# Designing a nanobody against a DUF930 protein

The target is a DUF930 domain-containing protein from Stappiaceae: MSATGYYASDVLKDPRSSQARQALTQVTGDDRIEQLCALEAMEQVRHTLPDFRPTRLVPHALRNSFRKDNVVFAPAGALRSNRIWYEIAYKCQLDAGGSAITAFEYALGAPIVRAQWDELGLAPIH

The starting nanobody, numbered sequentially along its chain: QVQLQESGGGLVQAGGSLRLSCAASGNTSGILSLGWYRQAPGKEREFVAAIFSFGSTDYADSVKGRFTISRDNAKNTVYLQMNSLKPEDTAVYYCASLSGRYWGQGTQVTVSS

This is the structural model for those sequences.
């Protein structure tokens, strides 16, 4: 089932987004798919929540992400916006070739307490 | 504000079962994960189990196959079903969000040999 309204491919096609495009071309397999899904998660938040300006996402911050078939699941990630790290979870479905997102769901959670950032590997700078 | 209240602790024989509950109240819409930690006297607090948005779960190796975490969204309650209990499971069990923002007061579980 194809879905519309996904943002990562538009970001990758934008000439001004060369840094994101270059990062994806330097990875393959599961790493590329995980990075594509993380990019989509940040763009979904940016387009849905006008007060948010995501700059970083760590898919495995609180627990590992994993892939089952063509679905990348990040149950306990961290999203950086406005100098705060927030819990984020997402479910990212790709086509059979792993090149296009066909379904995407996310939930943004509460701020992660600052005392926990260091042990989770979450940088205090943006 | 969110409050987490544990219940269901108590004394149980080795090999027995116990079910812990964690009721969440207040503005719970931002809680994507709830889990259980435990702390035995003189030991560091350790992770036990968590349930996440979209229904996924995670368990410490020491409890896999014996403990089951579940959620009742209508009651804003998370459960920890503990089976095949061992004396080593004796601890205070805390409900918490994995972001570290919310913690319960704890409930004592004591497993006699």

All structures and binding changes here are computed predictions, not measurements.

## Design 1

Problem: Is the nanobody's Ser99Asp variant predicted to bind worse than the starting template?

Solution: No, it is about equivalent, and the template stays. In CDR3, Ser99 hydrogen-bonds to target Glu87, whereas Asp99 puts a like charge beside it. Packing on target Ile112 and a backbone hydrogen bond with target Val113 both survive, so these may matter more than the serine hydroxyl.

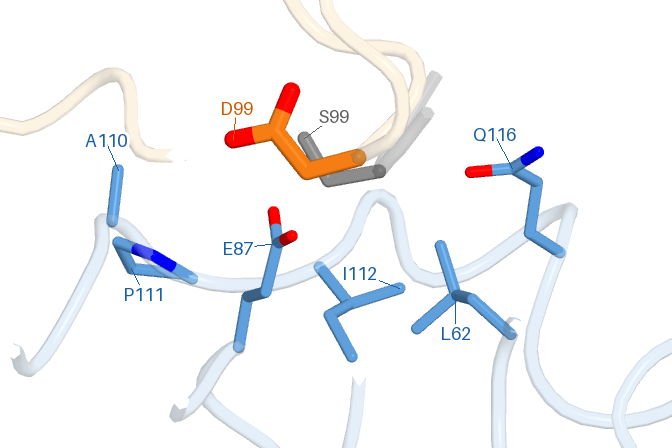
Ser99Asp near target Glu87 and Ile112, with the old side chain gray, the new one orange and target residues blue. These views use one predicted model apiece and draw its polar contacts as dashes; the text follows the consensus of the predictions, so the two can differ.

## Design 2

Problem: Does Phe52Tyr + Phe54Glu + Gly100Lys damage the predicted interface?

Solution: Yes, binding likely suffers badly, and no reliable pose emerges. In the template's CDR2, Phe52 rests against target Arg63, Pro75 and Ala76, and Phe54 against target Ala89, Tyr90, Glu105 and Tyr106. In CDR3, the Gly100 backbone bonds to target Gln116. A carboxylate may suit Phe54's largely nonpolar site poorly, but no single mutation can be blamed.

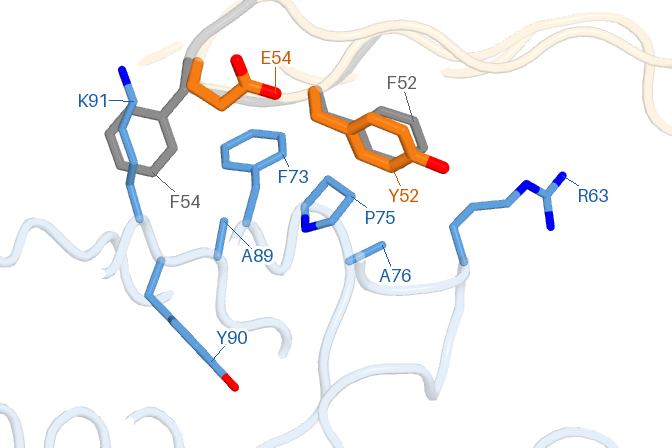
Phe52Tyr and Phe54Glu overlaid on the template's pose, near target Arg63, Pro75 and Tyr90.

## Design 3

Problem: Can Ser33Arg out-bind the template in the prediction?

Solution: No, it falls far short, with no dependable pose. Ser33 in CDR1 hydrogen-bonds to target Glu87. Arginine could in principle pair with that acid, but it is probably too long for a space that serine already spans.

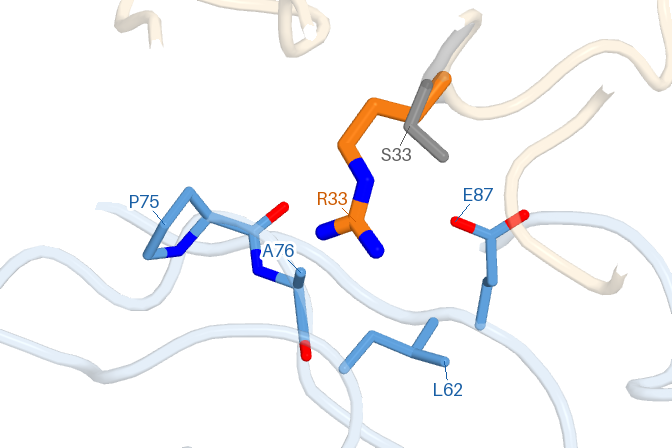
Ser33Arg overlaid on the template's pose, near target Glu87 and Pro75.

## Design 4

Problem: Is Gly30Ser + Phe52Pro + Phe54Leu tolerated without loss of predicted affinity?

Solution: No, the loss is large and the pose uncertain. The template's Gly30, in CDR1, makes a backbone hydrogen bond with target Ala110, while both CDR2 rings supply packing. Proline restricts the backbone and could distort CDR2, though the three effects cannot be separated.

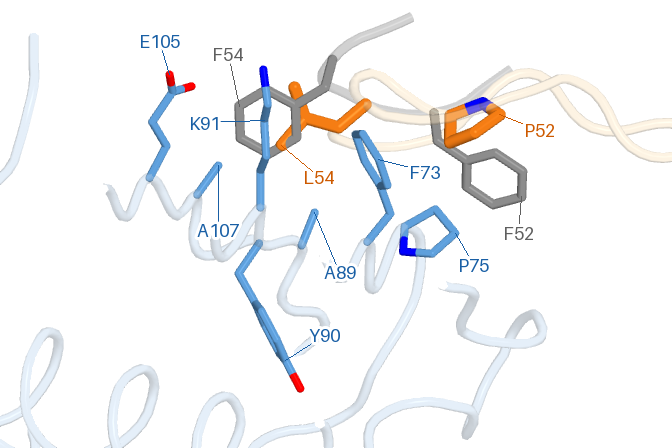
Phe52Pro and Phe54Leu near target Phe73, Pro75 and Tyr90.

## Design 5

Problem: Is the interaction likely to be reinforced by Leu98Trp?

Solution: No, it is likely left as is, so Leu98 stays. Tryptophan keeps this CDR3 position's backbone bond to target Gln116 and adds packing on target Leu62. Elsewhere, the binder's Phe54 trades target Glu105 and Tyr106 for Ala74 and Pro75, and framework Phe47 leaves target Arg63. Gains and losses may cancel.

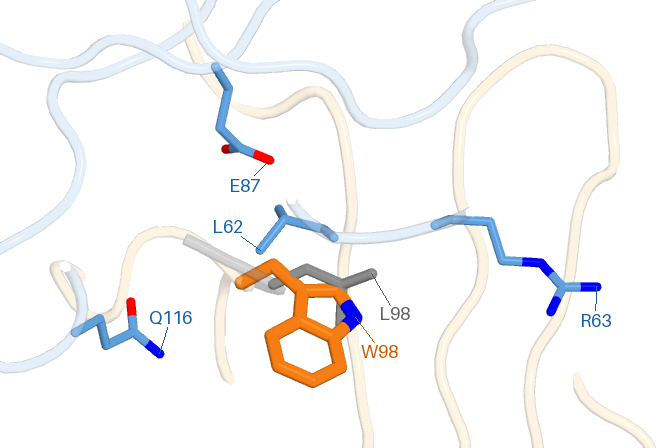
Leu98Trp near target Leu62, Arg63 and Gln116.

## Design 6

Problem: How is Ser53Arg predicted to fare against the template?

Solution: It fares better and becomes the template. Ser53 in CDR2 only grazes target Ala89, and Arg53 only grazes target Ala107, so direct contacts do not explain the gain. The effect may be indirect: the binder's Leu98 now meets target Arg63 and its Tyr102 meets target Ala110, although Phe54 loses target Tyr106.

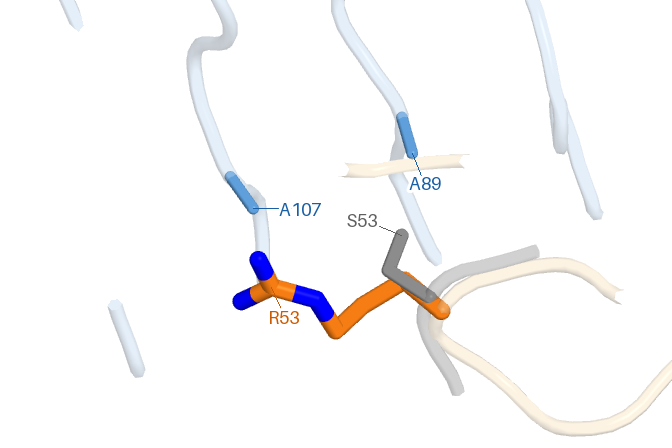
Ser53Arg near target Ala89 and Ala107.

## Design 7

Problem: Is the Leu32His variant predicted to bind worse than the template?

Solution: Yes, far worse, and it finds no convincing pose. Leu32 in CDR1 nestles against target Glu87, Ile88, Ala107, Leu108 and Gly109, a mostly nonpolar strand surface. A flat, polar histidine probably fits this surface less well and costs more to bury.

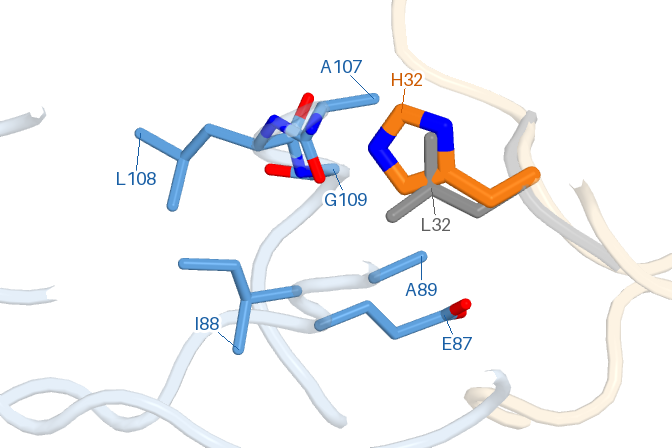
Leu32His near target Glu87, Ile88, Ala107 and Leu108.

## Design 8

Problem: Does Gly30Ile + Ser33Val + Arg53Ser harm the modelled interface?

Solution: Yes, binding likely suffers, and the pose shifts. Ile30 touches target Ala110 but lacks glycine's backbone bond to it. Val33 gives up the hydrogen bond to target Glu87 and leans on target Pro75, while Ser53, like arginine, only skims target Ala107. Undoing the helpful Ser53Arg may contribute, but the other mutations could too.

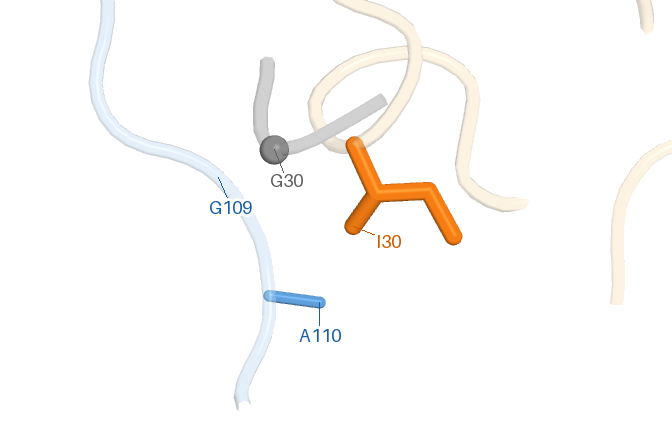
Gly30Ile near target Gly109 and Ala110.

## Design 9

Problem: Is Arg53Asn expected to out-bind the template?

Solution: No, it falls far short. Arg53 makes only glancing contact with target Ala107, as Asn53 does with target Ala89 and Ala107. The binder's Tyr102 also loses target Ala110. These small differences do not account for so large a drop.

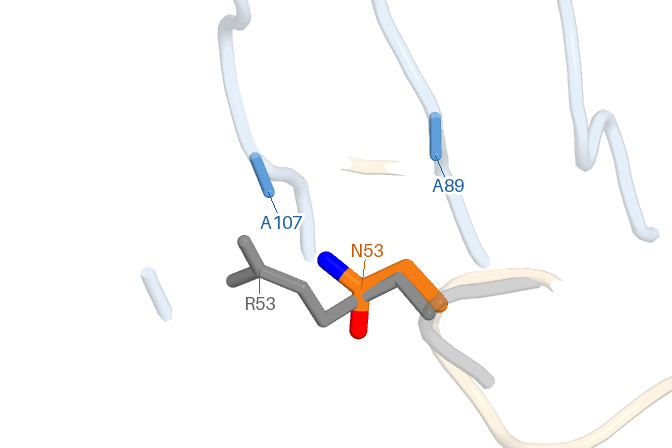
Arg53Asn near target Ala89 and Ala107.

## Design 10

Problem: Is Tyr102His tolerated without loss of predicted affinity?

Solution: Yes, with affinity about unchanged, and the template keeps tyrosine. Tyr102 in CDR3 lies against target Ala110, whereas His102 makes no lasting contact with the target. That packing therefore seems to contribute little.

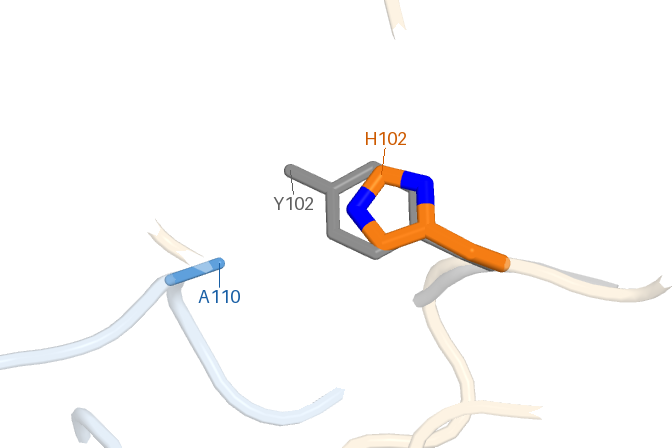
Tyr102His near target Ala110.

## Design 11

Problem: Is Arg101Phe likely to strengthen the interaction?

Solution: Yes, it likely does, and it joins the template. Arg101 in CDR3 touches target Pro111 and hydrogen-bonds to its backbone. Phe101 gives up that bond and covers both Ala110 and Pro111, a nonpolar stretch of target loop that plausibly prefers a ring to a charge. The binder's Arg53 also gains target Ala89 and its Ser99 backbone bonds to target Gln116, while Phe47 and Leu98 leave target Arg63.

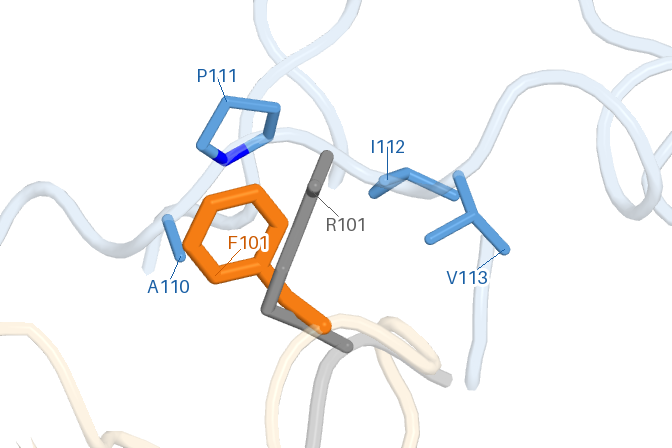
Arg101Phe near target Ala110, Pro111 and Val113.

## Design 12

Problem: How does Ser29Phe compare with the template in predicted binding?

Solution: It fares far worse. In CDR1, Ser29 and Phe29 alike just brush target Leu108, so the ring adds no real packing. The pose shifts, and the binder loses packing of Phe52 on target Pro75, Arg53 on target Ala107 and Asp58 on target Arg63. The extra bulk may disturb how CDR1 sits.

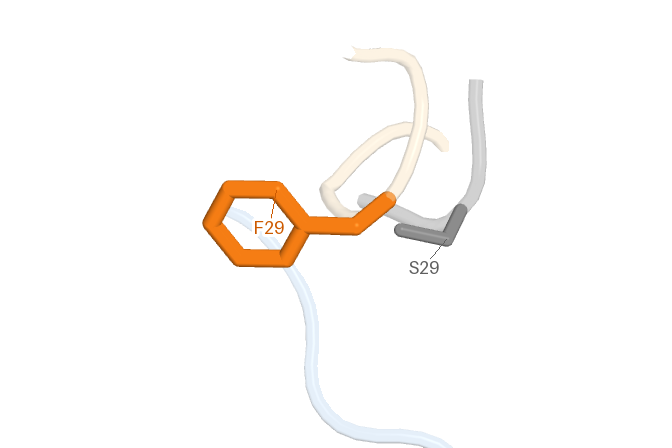
Ser29Phe, with no target residue close enough to be drawn.

## Design 13

Problem: Is Gly30Gln + Ser33Arg + Arg53Trp predicted to bind worse than the template?

Solution: Yes, much worse, with no trustworthy pose. In the template, Gly30 bonds to the backbone of target Ala110, Ser33 bonds to target Glu87, and Arg53 lies against target Ala89 and Ala107. Ser33Arg alone causes a large drop in design 3 and could suffice here, so we learn little about the other two.

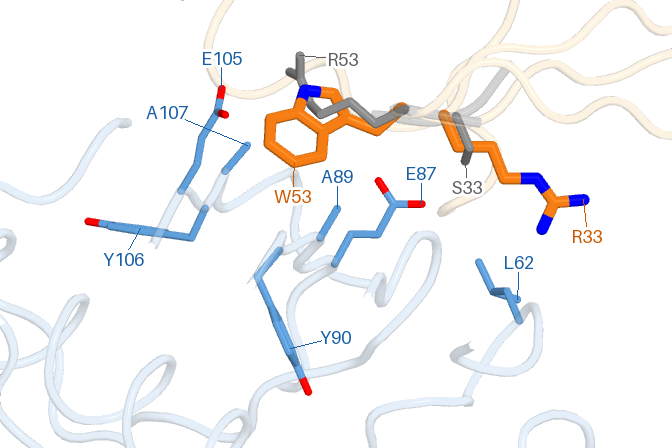
Ser33Arg and Arg53Trp near target Glu87, Ala89 and Ala107.

## Design 14

Problem: Does Gly30Ile + Phe52Leu + Ser99Gly damage the predicted interface?

Solution: No, it likely benefits binding, and all three enter the template. Ile30 packs against target Gly109 and Ala110 and, unlike in design 8, keeps the backbone bond to Ala110. Leu52 retains target Arg63 and Pro75 but drops Ala76. Gly99 gives up target Ile112 and Gln116, keeps its backbone bond with target Val113, and forms another to target Glu87.

The binder's Leu98 gains target Leu62 and Arg63, while Ser33 loses its bond to target Glu87 and Arg53 leaves target Ala107. Added nonpolar packing with the Ala110 and Val113 bonds intact may explain the gain, but the credit belongs to the set.

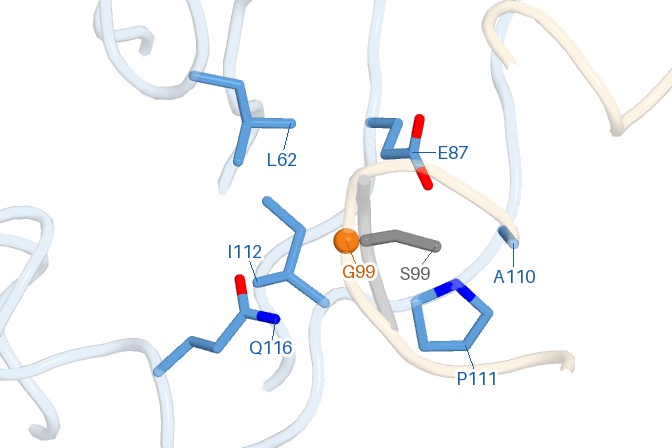
Ser99Gly near target Glu87, Ile112 and Gln116.

## Design 15

Problem: Can Asp58Gly out-bind the template in the prediction?

Solution: No, it falls well short. Asp58 in CDR2 forms a salt bridge with target Arg63, which glycine cannot make. The nanobody adopts a different pose, with Gly58 only grazing target Ala23 and Leu24. The charge pair probably helps fix the binder's orientation.

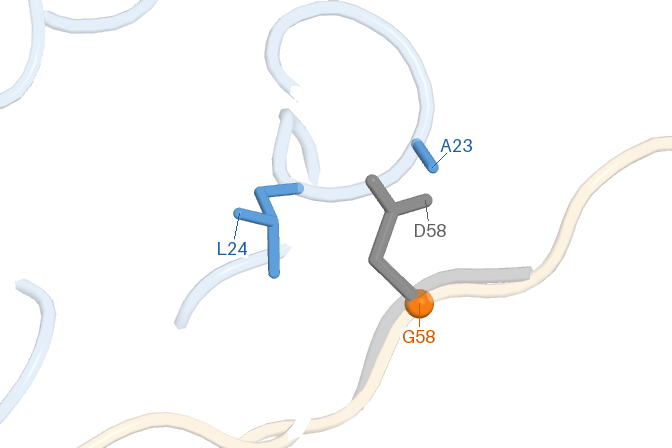
Asp58Gly near target Ala23 and Leu24, with the template overlaid on the variant's pose.

## Design 16

Problem: Is Ser29Trp tolerated without loss of predicted affinity?

Solution: No, much is lost, and no reliable pose remains. Ser29 scarcely reaches target Leu108. As with phenylalanine here, a large ring may upset CDR1, though the sparse contacts do not show how.

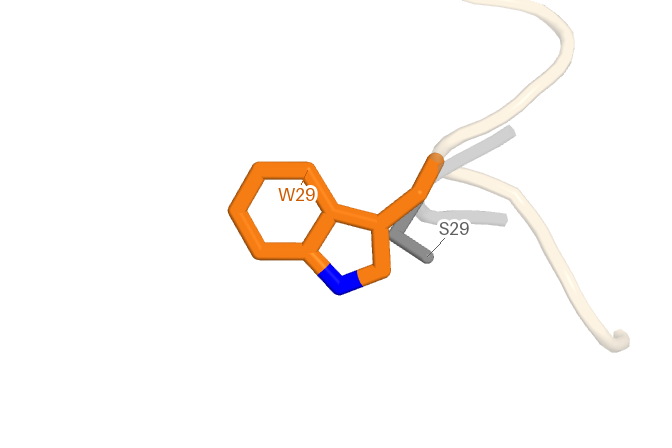
Ser29Trp overlaid on the template's pose, with no target residue close enough to be drawn.

## Design 17

Problem: Is the interaction likely to be reinforced by Leu52Asp + Phe54Tyr + Leu98Ile?

Solution: No, it is likely badly undermined, leaving the pose uncertain. In the template, Leu52 contacts target Arg63 and Pro75, Phe54 sits among target Phe73, Pro75, Ala89, Tyr90 and Lys91, and Leu98 meets target Leu62 and Arg63. Aspartate could pair with Arg63 but would sacrifice nonpolar packing. The added hydroxyl at 54 or altered branching at 98 might also hurt.

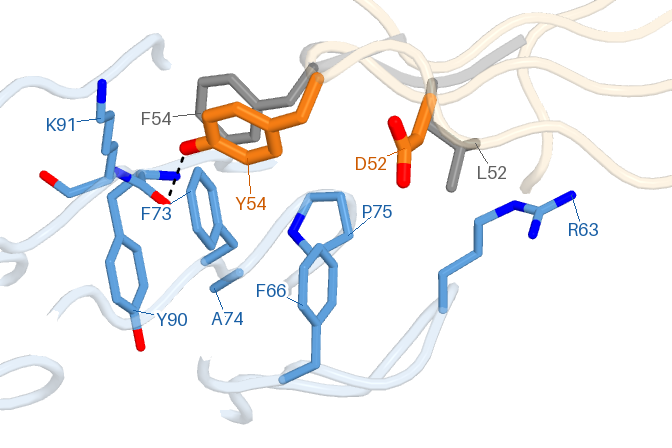
Leu52Asp and Phe54Tyr near target Arg63, Phe73, Pro75 and Tyr90.

## What this target wants from a binder

The best is design 14, which carries Gly30Ile + Phe52Leu + Ser53Arg + Ser99Gly + Arg101Phe. It is predicted to bind far better than the start, with a confidently modelled interface.

Its sequence: QVQLQESGGGLVQAGGSLRLSCAASGNTSIILSLGWYRQAPGKEREFVAAILRFGSTDYADSVKGRFTISRDNAKNTVYLQMNSLKPEDTAVYYCASLGGFYWGQGTQVTVSS

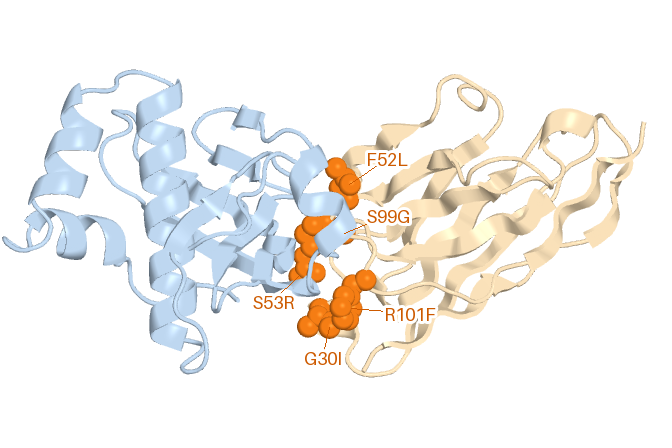
The final complex, with the target pale blue, the binder pale orange and side chains that differ from the start as orange spheres.

The predictions favor nonpolar side chains over the target's strands and adjoining loops: binder Leu32 against target Ile88 and Ala107 to Gly109, and binder Phe101 on target Pro111 and Val113. Binder Leu52 and Phe54 cover the area around target Pro75, though neither position is tested alone.

They also favor an acid at binder position 58 to pair with target Arg63, and backbone bonds from binder positions 30 and 99 to target Ala110 and Val113. Ile30 and Gly99 supply these in the best design. Arginine is preferred at binder position 53, for unclear reasons, while positions 98 and 102 each tolerate the single swap tested.

In the binder, the predictions argue against large rings at 29, histidine at 32, arginine at 33, asparagine at 53 and glycine at 58.